# Substitutions in a nanobody designed against an Acetobacterium helix-turn-helix protein

The target is a helix-turn-helix domain-containing protein from Acetobacterium.

Target sequence: MYLEERLEAIERKQEEIISQNTVILTLLKQEREPNLTFLSTKDFAEKAAISYAVARRIIKNGVLPEPICLKVAGQDRIHWPKFCEWLAVPGNAKKLEKI

Starting nanobody, numbered sequentially along the chain: QVQLVESGGGSVQAGGSLRLSCAASGQIDDNYNVGWFRQAPGKEREGVAALRPRFGVTYYADSVKGRFTVSLDNAKNTVYLQMNSLKPEDTALYYCAATKRIFADPADPSDYDYWGQGTQVTVSA

A model of the two together, with the target as the first chain:
Amino acid sequence: MYLEERLEAIERKQEEIISQNTVILTLLKQEREPNLTFLSTKDFAEKAAISYAVARRIIKNGVLPEPICLKVAGQDRIHWPKFCEWLAVPGNAKKLEKI
Amino acid sequence: QVQLVESGGGSVQAGGSLRLSCAASGQIDDNYNVGWFRQAPGKEREGVAALRPRFGVTYYADSVKGRFTVSLDNAKNTVYLQMNSLKPEDTALYYCAATKRIFADPADPSDYDYWGQGTQVTVSA
């Protein structure tokens, strides 16, 4: 392999690393809302220790009543304390297993 | 793994009080659901009270509301059940139970992974 080709391969690798680091820095700077009473779907999934797909399915199927799940500016929000209270009611956790 | 050991059971006359303790050998962090269950002779095990430590959310069976209080002492890694105004119907073997399942039904014993051996409570008329 000629020296010029090796240098180009190194430069391509460096550009890939810079691009990956740029994405990582962007994600780190995109802090989730510090007020965790009303969670996004992603924050709900993380806090409930479930996949994002499961969290979306729970929200989409309408299992959570309106005081717990509601739309704010067209986006779904989960009232985390009310969700925890709702889970404490017998039978409600079983509704989540069926979806 | 968590090991649970109940204590504080005994015999008491109706209207009396008892405090049950559940000592955990492993650290119970905020992600655990902890509950008290009881089983009277010839009956199925039923949920009595449950606690979610991070948010302080509690469940109480209708038969014990206003009389029983569940609490947690983080420093001692111990869950308590304060039982006041005891009735003969409260006579049972009382179990402490715990799980990391956030979707645990507080009335369903099968949703709990860790169990103590139980402590007997006997309430005389």

Nothing here has been tested at the bench: all structures and all effects on binding are computational predictions.

## 1. F55L

F55L is inferior by the score to the starting design, which serves as the initial reference. In the reference, Phe55 of the binder's CDR2 rests against target Trp80 and Cys84. With leucine there, the binder cannot be placed reliably on the target. Leucine is still hydrophobic, so the loss suggests that this site needs the size or flat face of an aromatic ring.

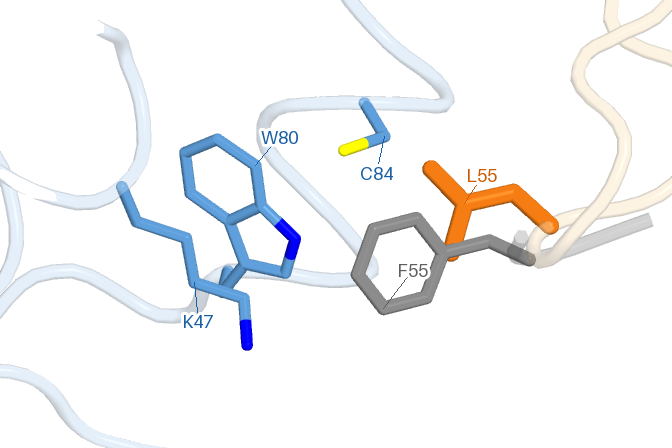
F55L overlaid on the reference pose near target Lys47, Trp80 and Cys84, with the old side chain in gray, the new one in orange and target residues in blue. In every panel, a dashed line is a polar contact in that particular model; a bond that most other predictions lack is treated as absent in the text.

## 2. Y59F

By the score, Y59F is comparable to the reference, and it is not carried forward. Binder Tyr59, in CDR2, lies against target Pro90, and phenylalanine keeps that contact. Aromatic rings stack well on proline, and the tyrosine hydroxyl appears to add little.

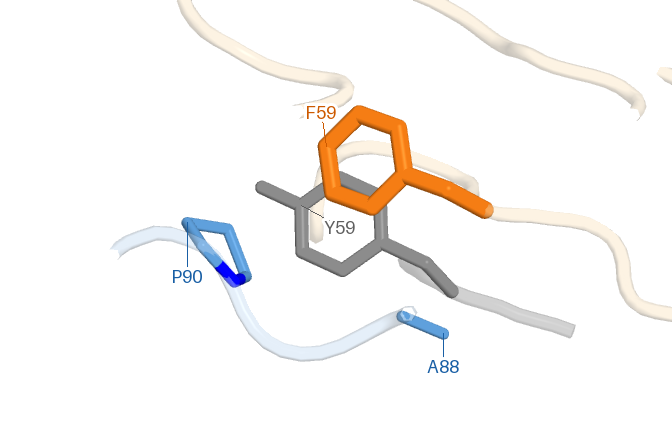
Y59F beside target Ala88 and Pro90.

## 3. I102L/A107W

The CDR3 pair I102L/A107W leaves the score essentially unchanged, and the reference stays. Binder Ile102 only grazes target Ala48 and Leu87, whereas Leu102 settles against Ala49. At binder position 107, alanine's contact with target Pro90 gives way to a hydrogen bond from tryptophan to the Ala88 backbone.

Other binder residues adjust. Tyr59 leaves target Pro90 for Ala88 and forms a hydrogen bond with the Cys84 backbone, while Asp105 and Asp108 lose their packing against target Pro90 and Lys94, respectively. The gains and losses may roughly cancel.

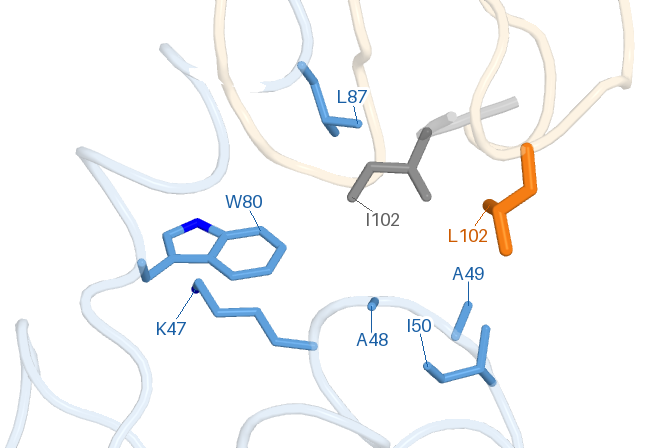
I102L among target residues including Ala48, Ala49, Ile50 and Leu87.

## 4. Y59W/I102L

Y59W/I102L scores on a par with the reference and is not retained. Binder Trp59 covers target Pro90 as tyrosine does, so this position seems to accept several aromatic rings. Binder Leu102 again meets target Ala49, but neighboring Phe103 loses contact with target Ile58 and Phe83. As in design 3, a new contact at position 102 comes with losses elsewhere and no net benefit.

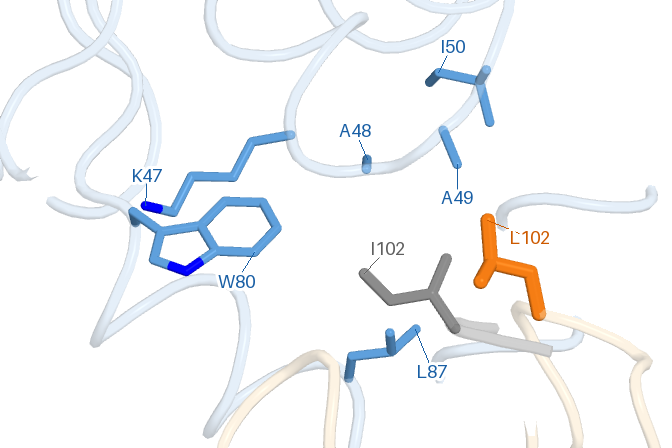
I102L in design 4, with target Ala48, Ala49, Ile50 and Leu87 among the residues drawn.

## 5. F103K/D105S

F103K/D105S is far inferior by the score. In the reference CDR3, Phe103 sits in a hydrophobic pocket formed by target Ile50, Ile58, Phe83, Leu87 and Leu96. Binder Asp105 lies against target Pro90 and forms a hydrogen bond with the Gly91 backbone.

The variant has no dependable binding pose. Burying lysine's charge among nonpolar side chains is probably costly, and serine may be too short to stand in for aspartate, but this design cannot separate the two effects.

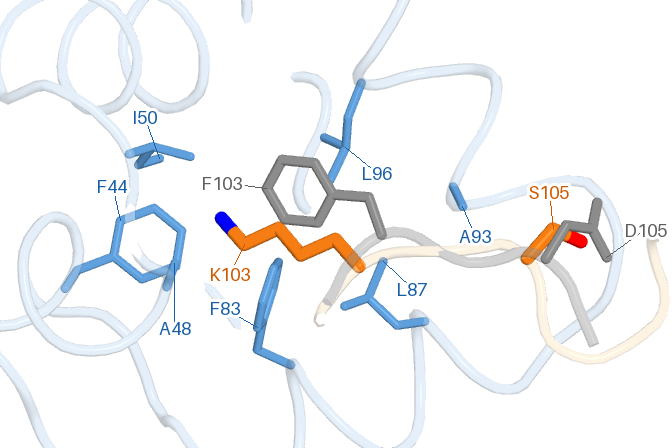
F103K/D105S overlaid on the reference pose, near target residues including Ile50, Phe83, Leu87 and Leu96.

## 6. D108Y

The score ranks D108Y as inferior to the reference. Binder Asp108, in CDR3, lies alongside target Lys94 and forms a salt bridge with it. With tyrosine, the position of the binder becomes uncertain. A bulky, neutral ring cannot pair with the lysine's charge, which is a likely reason for the decline.

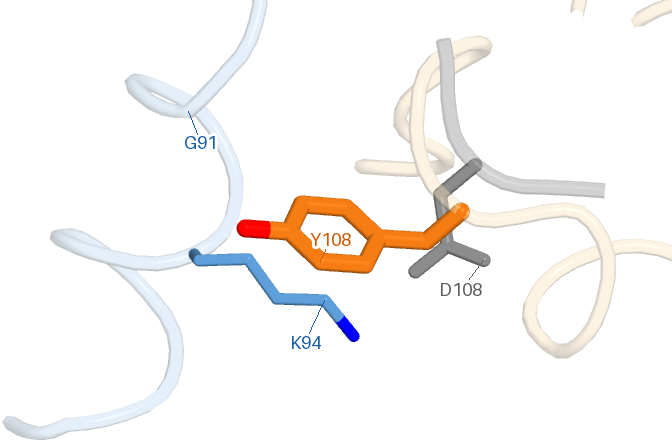
D108Y near target Gly91 and Lys94.

## 7. D105H

D105H alone proves far inferior by the score. The reference has binder Asp105 against the target's Pro90–Gly91 loop, hydrogen-bonded to its backbone, and the histidine variant yields no trustworthy pose. Histidine can also form hydrogen bonds, but it is larger and lacks the negative charge, so it may not fit this close approach to the main chain.

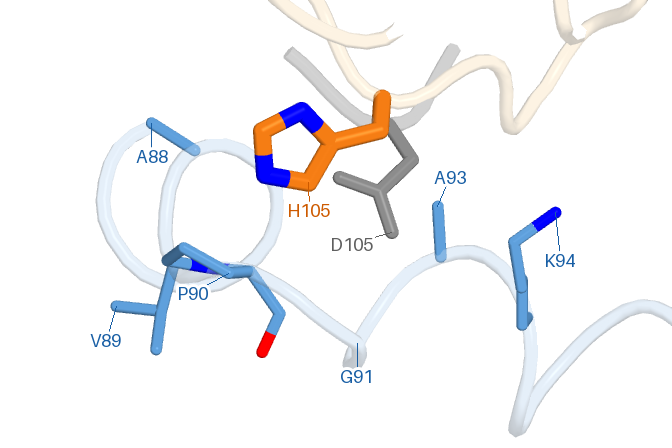
D105H beside the target segment from Ala88 to Lys94, including Pro90 and Gly91.

## 8. K100E

K100E is superior by the score and becomes the reference. Neither lysine nor glutamate at this CDR3 position makes a steady contact with the target, so the contacts do not explain the gain. The charge reversal might affect the loop's conformation or longer-range electrostatics.

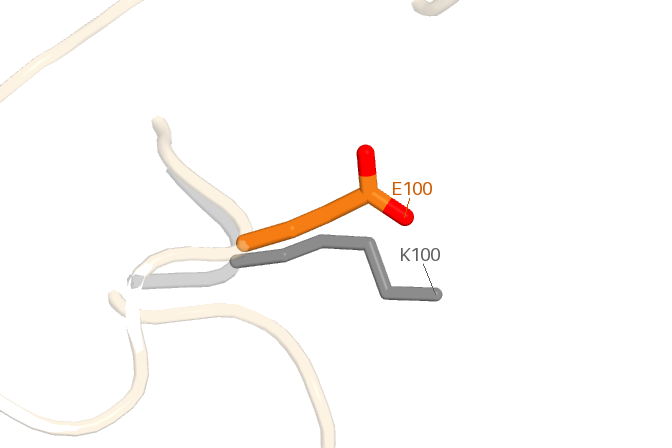
K100E with the previous binder overlaid on the new pose and no target residue close enough to be drawn.

## 9. F55R

Against the new reference, F55R is far inferior by the score. Binder Phe55 now contacts target Ala48, Phe83 and Leu87 as well as Trp80 and Cys84. With arginine, no convincing pose emerges. This largely nonpolar patch offers no obvious partner for a positive charge. Together with F55L, the result suggests a need for both hydrophobicity and aromatic shape.

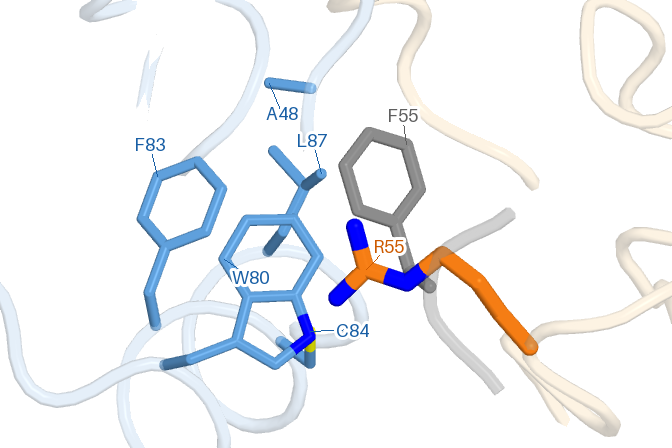
F55R overlaid on the reference pose, facing target Ala48, Trp80, Phe83, Cys84 and Leu87.

## 10. F103R

F103R is also far inferior by the score. It removes the binder ring that fills the pocket between target Ile50, Ile58, Phe83, Leu87 and Leu96, and the complex can no longer be modeled with confidence. Arginine probably cannot shed its surrounding water to enter such a site. This single substitution shows that a positive charge at position 103 can cause a large loss without any change at position 105.

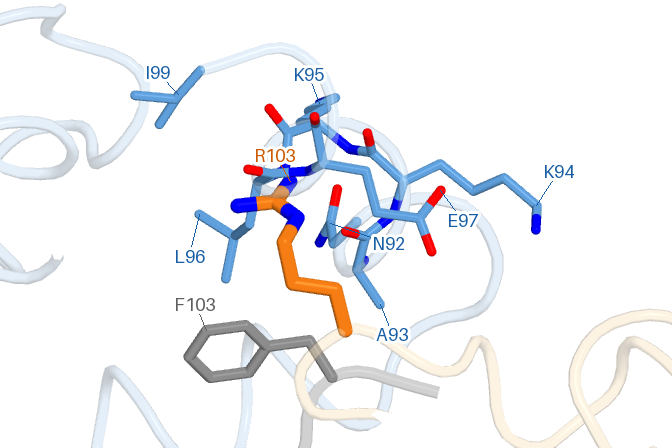
F103R overlaid on the reference pose, near target residues including Ala93, Lys94, Leu96 and Glu97.

## 11. R52L

With R52L, the design is far superior by the score, and it becomes the reference, retaining K100E. Binder position 52, in CDR2, contacts target Leu87 both before and after the substitution. Elsewhere, binder Pro106 regains a contact with target Ala88 seen in the starting design, and binder Arg54 loses a hydrogen bond to the backbone of target Lys47.

The likely benefit is a better chemical match. Target Leu87 also touches binder Phe55 and Phe103, and leucine can extend this hydrophobic cluster without bringing a charge to its edge.

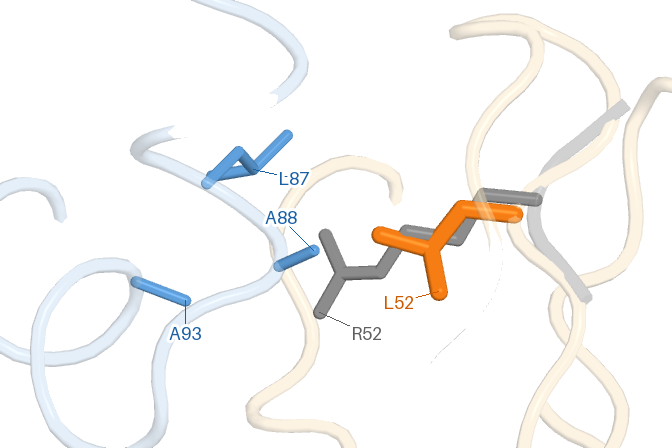
R52L beside target Leu87, Ala88 and Ala93.

## 12. I102T

The score barely distinguishes I102T from the reference, which is kept. Binder Ile102 touches target Ile50 in this pose, and threonine does the same. Both side chains branch at the beta carbon, and the contact appears to tolerate the smaller, more polar one.

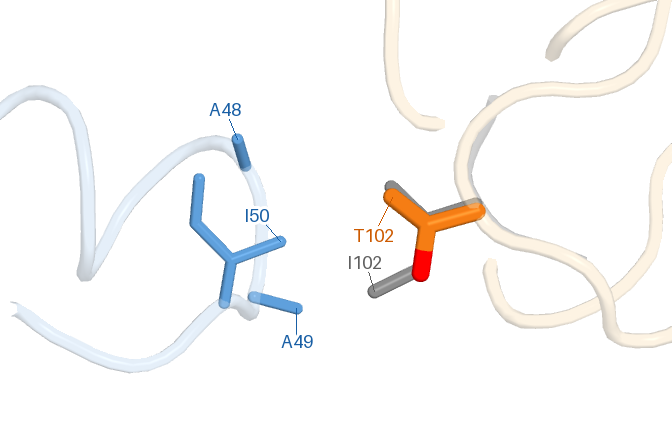
I102T near target Ala48, Ala49 and Ile50, with the previous binder overlaid on the new pose.

## 13. V57W/D108V

V57W/D108V gives a design that is far inferior by the score. In the reference, binder Val57 of CDR2 fits against target Cys84 and Ala88, and binder Asp108 pairs with target Lys94. The variant's placement is unreliable. Tryptophan may be too large for the space against the helix, and valine cannot form the salt bridge. The loss is consistent with D108Y, but the share due to each substitution is unknown.

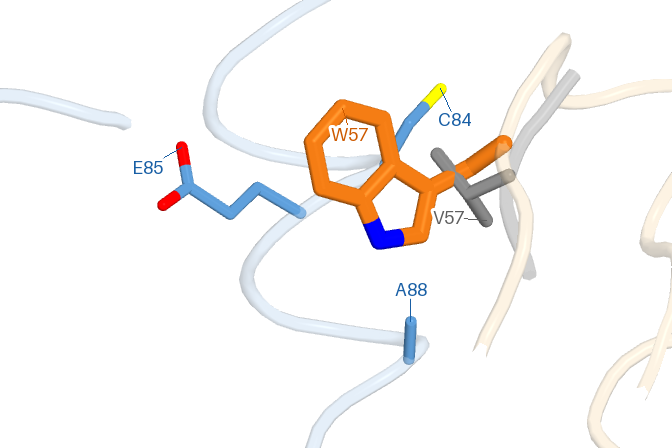
V57W facing target Cys84, Glu85 and Ala88.

## 14. P53I/I102T

By the score, P53I/I102T is superior, and both substitutions join K100E and R52L in the reference. Binder position 53, in CDR2, has no steady target contact as either proline or isoleucine. Binder Thr102 only brushes target Ala48, Ala49 and Ile50, where isoleucine rested more firmly on Ile50. Binder Leu52, meanwhile, gains a contact with target Ala88.

I102T alone is neutral in design 12, which points to P53I or to the combination. Replacing proline may let CDR2 seat Leu52 more fully, although P53I is not tested by itself.

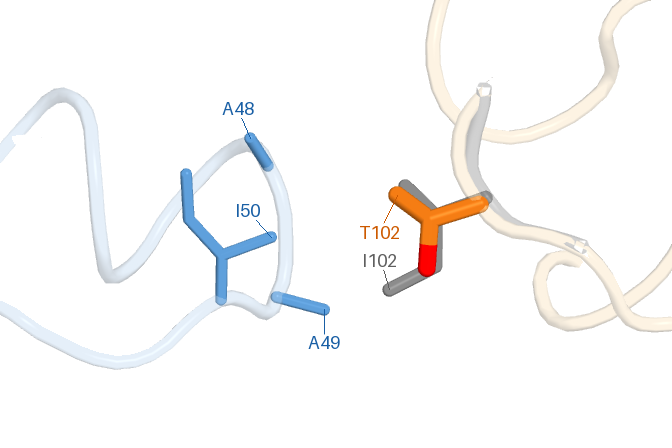
I102T in design 14, beside target Ala48, Ala49 and Ile50.

## 15. D105H/D108E

The score places D105H/D108E as far inferior to the reference. Binder Asp105 now touches target Lys94 in addition to Pro90 and the Gly91 backbone, and binder Asp108 retains its salt bridge with Lys94. The variant does not settle into a credible pose. D105H alone causes a large loss in design 7 and could account for this one, so it remains unclear whether glutamate, with the same charge and a longer reach, can replace Asp108.

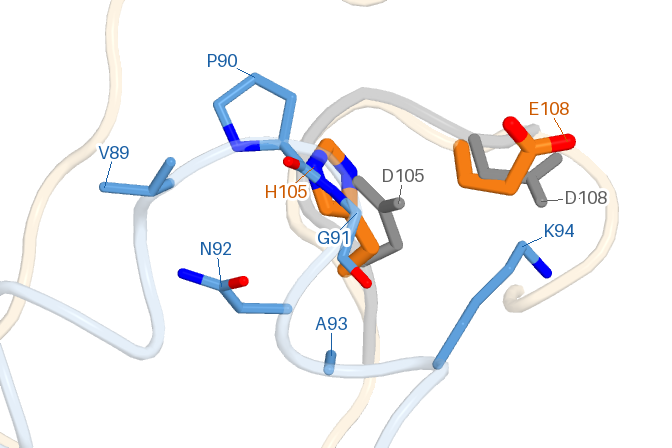
D105H/D108E along the target segment from Val89 to Lys94.

## 16. F103E

F103E is far inferior by the score. Binder Glu103 makes none of phenylalanine's contacts with target Ile50, Ile58, Phe83, Leu87 and Leu96, and only skims Ala93. Since both glutamate and arginine fare badly here, the pocket appears to disfavor charge of either sign and to depend on a nonpolar occupant.

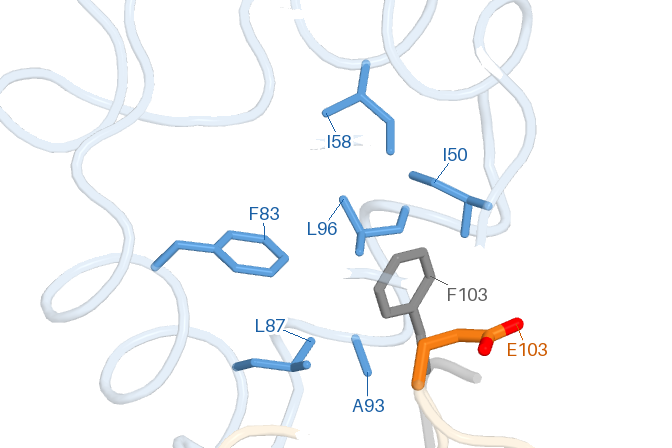
F103E near target Ile50, Ile58, Phe83, Leu87, Ala93 and Leu96.

## 17. D105P

For D105P, the result is far inferior by the score, and the reference stands. Binder Pro105 touches target Ala93 and Lys94 but lacks aspartate's contact with Pro90 and its hydrogen bond to the Gly91 backbone. Binder Asp108 also loses its packing against target Lys94. Proline has neither a carboxylate nor a backbone NH, and it restricts the loop. Together with D105H, this suggests that the site depends on aspartate's particular size and hydrogen bonding.

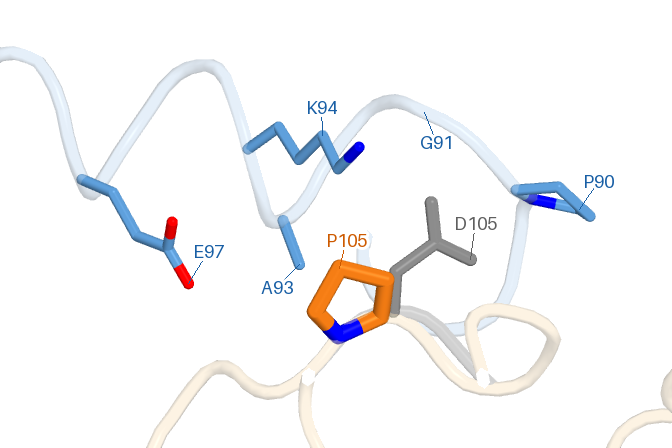
D105P near target Pro90, Gly91, Ala93, Lys94 and Glu97.

## The resulting design

The best design overall is design 14, which carries R52L/P53I/K100E/I102T. It is far superior to the starting nanobody by the score, and its interface is predicted with confidence.

Final sequence: QVQLVESGGGSVQAGGSLRLSCAASGQIDDNYNVGWFRQAPGKEREGVAALLIRFGVTYYADSVKGRFTVSLDNAKNTVYLQMNSLKPEDTALYYCAATERTFADPADPSDYDYWGQGTQVTVSA

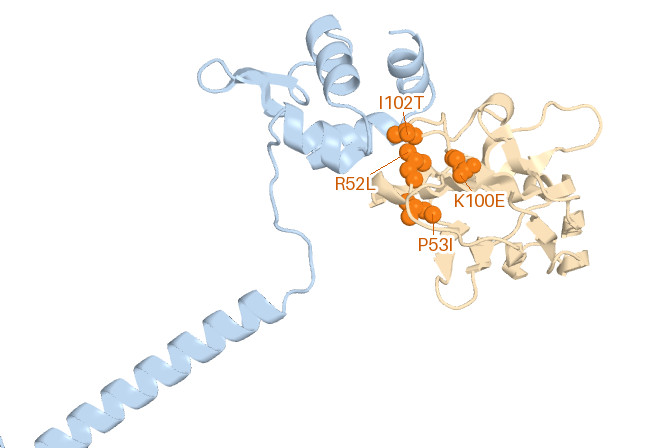
The whole final complex, with the target in pale blue, the binder in pale orange and side chains that differ from the start as orange spheres.

## What the predictions favor

The predictions favor a hydrophobic center built around target Leu87. Binder Phe103 fills the pocket of target Ile50, Ile58, Phe83, Leu87 and Leu96, and binder Phe55 covers the adjoining patch around Trp80 and Cys84. Both are best kept as phenylalanine: every charged replacement is unfavorable, and even leucine falls short at position 55. Beside them, leucine is strongly preferred to arginine at binder position 52, and the compact Val57 sits against target Cys84 and Ala88.

At the polar edge, the predictions favor binder Asp105 against the target's Gly91 backbone and binder Asp108 paired with target Lys94. Histidine or proline at position 105 and tyrosine at position 108 are to be avoided. Salt bridges from binder Arg101 to target Glu97 and from binder Asp111 to target Lys94 are also modeled, though neither is tested by substitution.

There is more latitude at binder position 59, where tyrosine, phenylalanine and tryptophan can each meet target Pro90, and at position 102, which tolerates isoleucine, leucine or threonine. Binder Glu100 and the Ile53/Thr102 pair are favored despite little direct contact, so positions just outside the interface merit attention while the two phenylalanines and the two aspartates at positions 105 and 108 stay in place.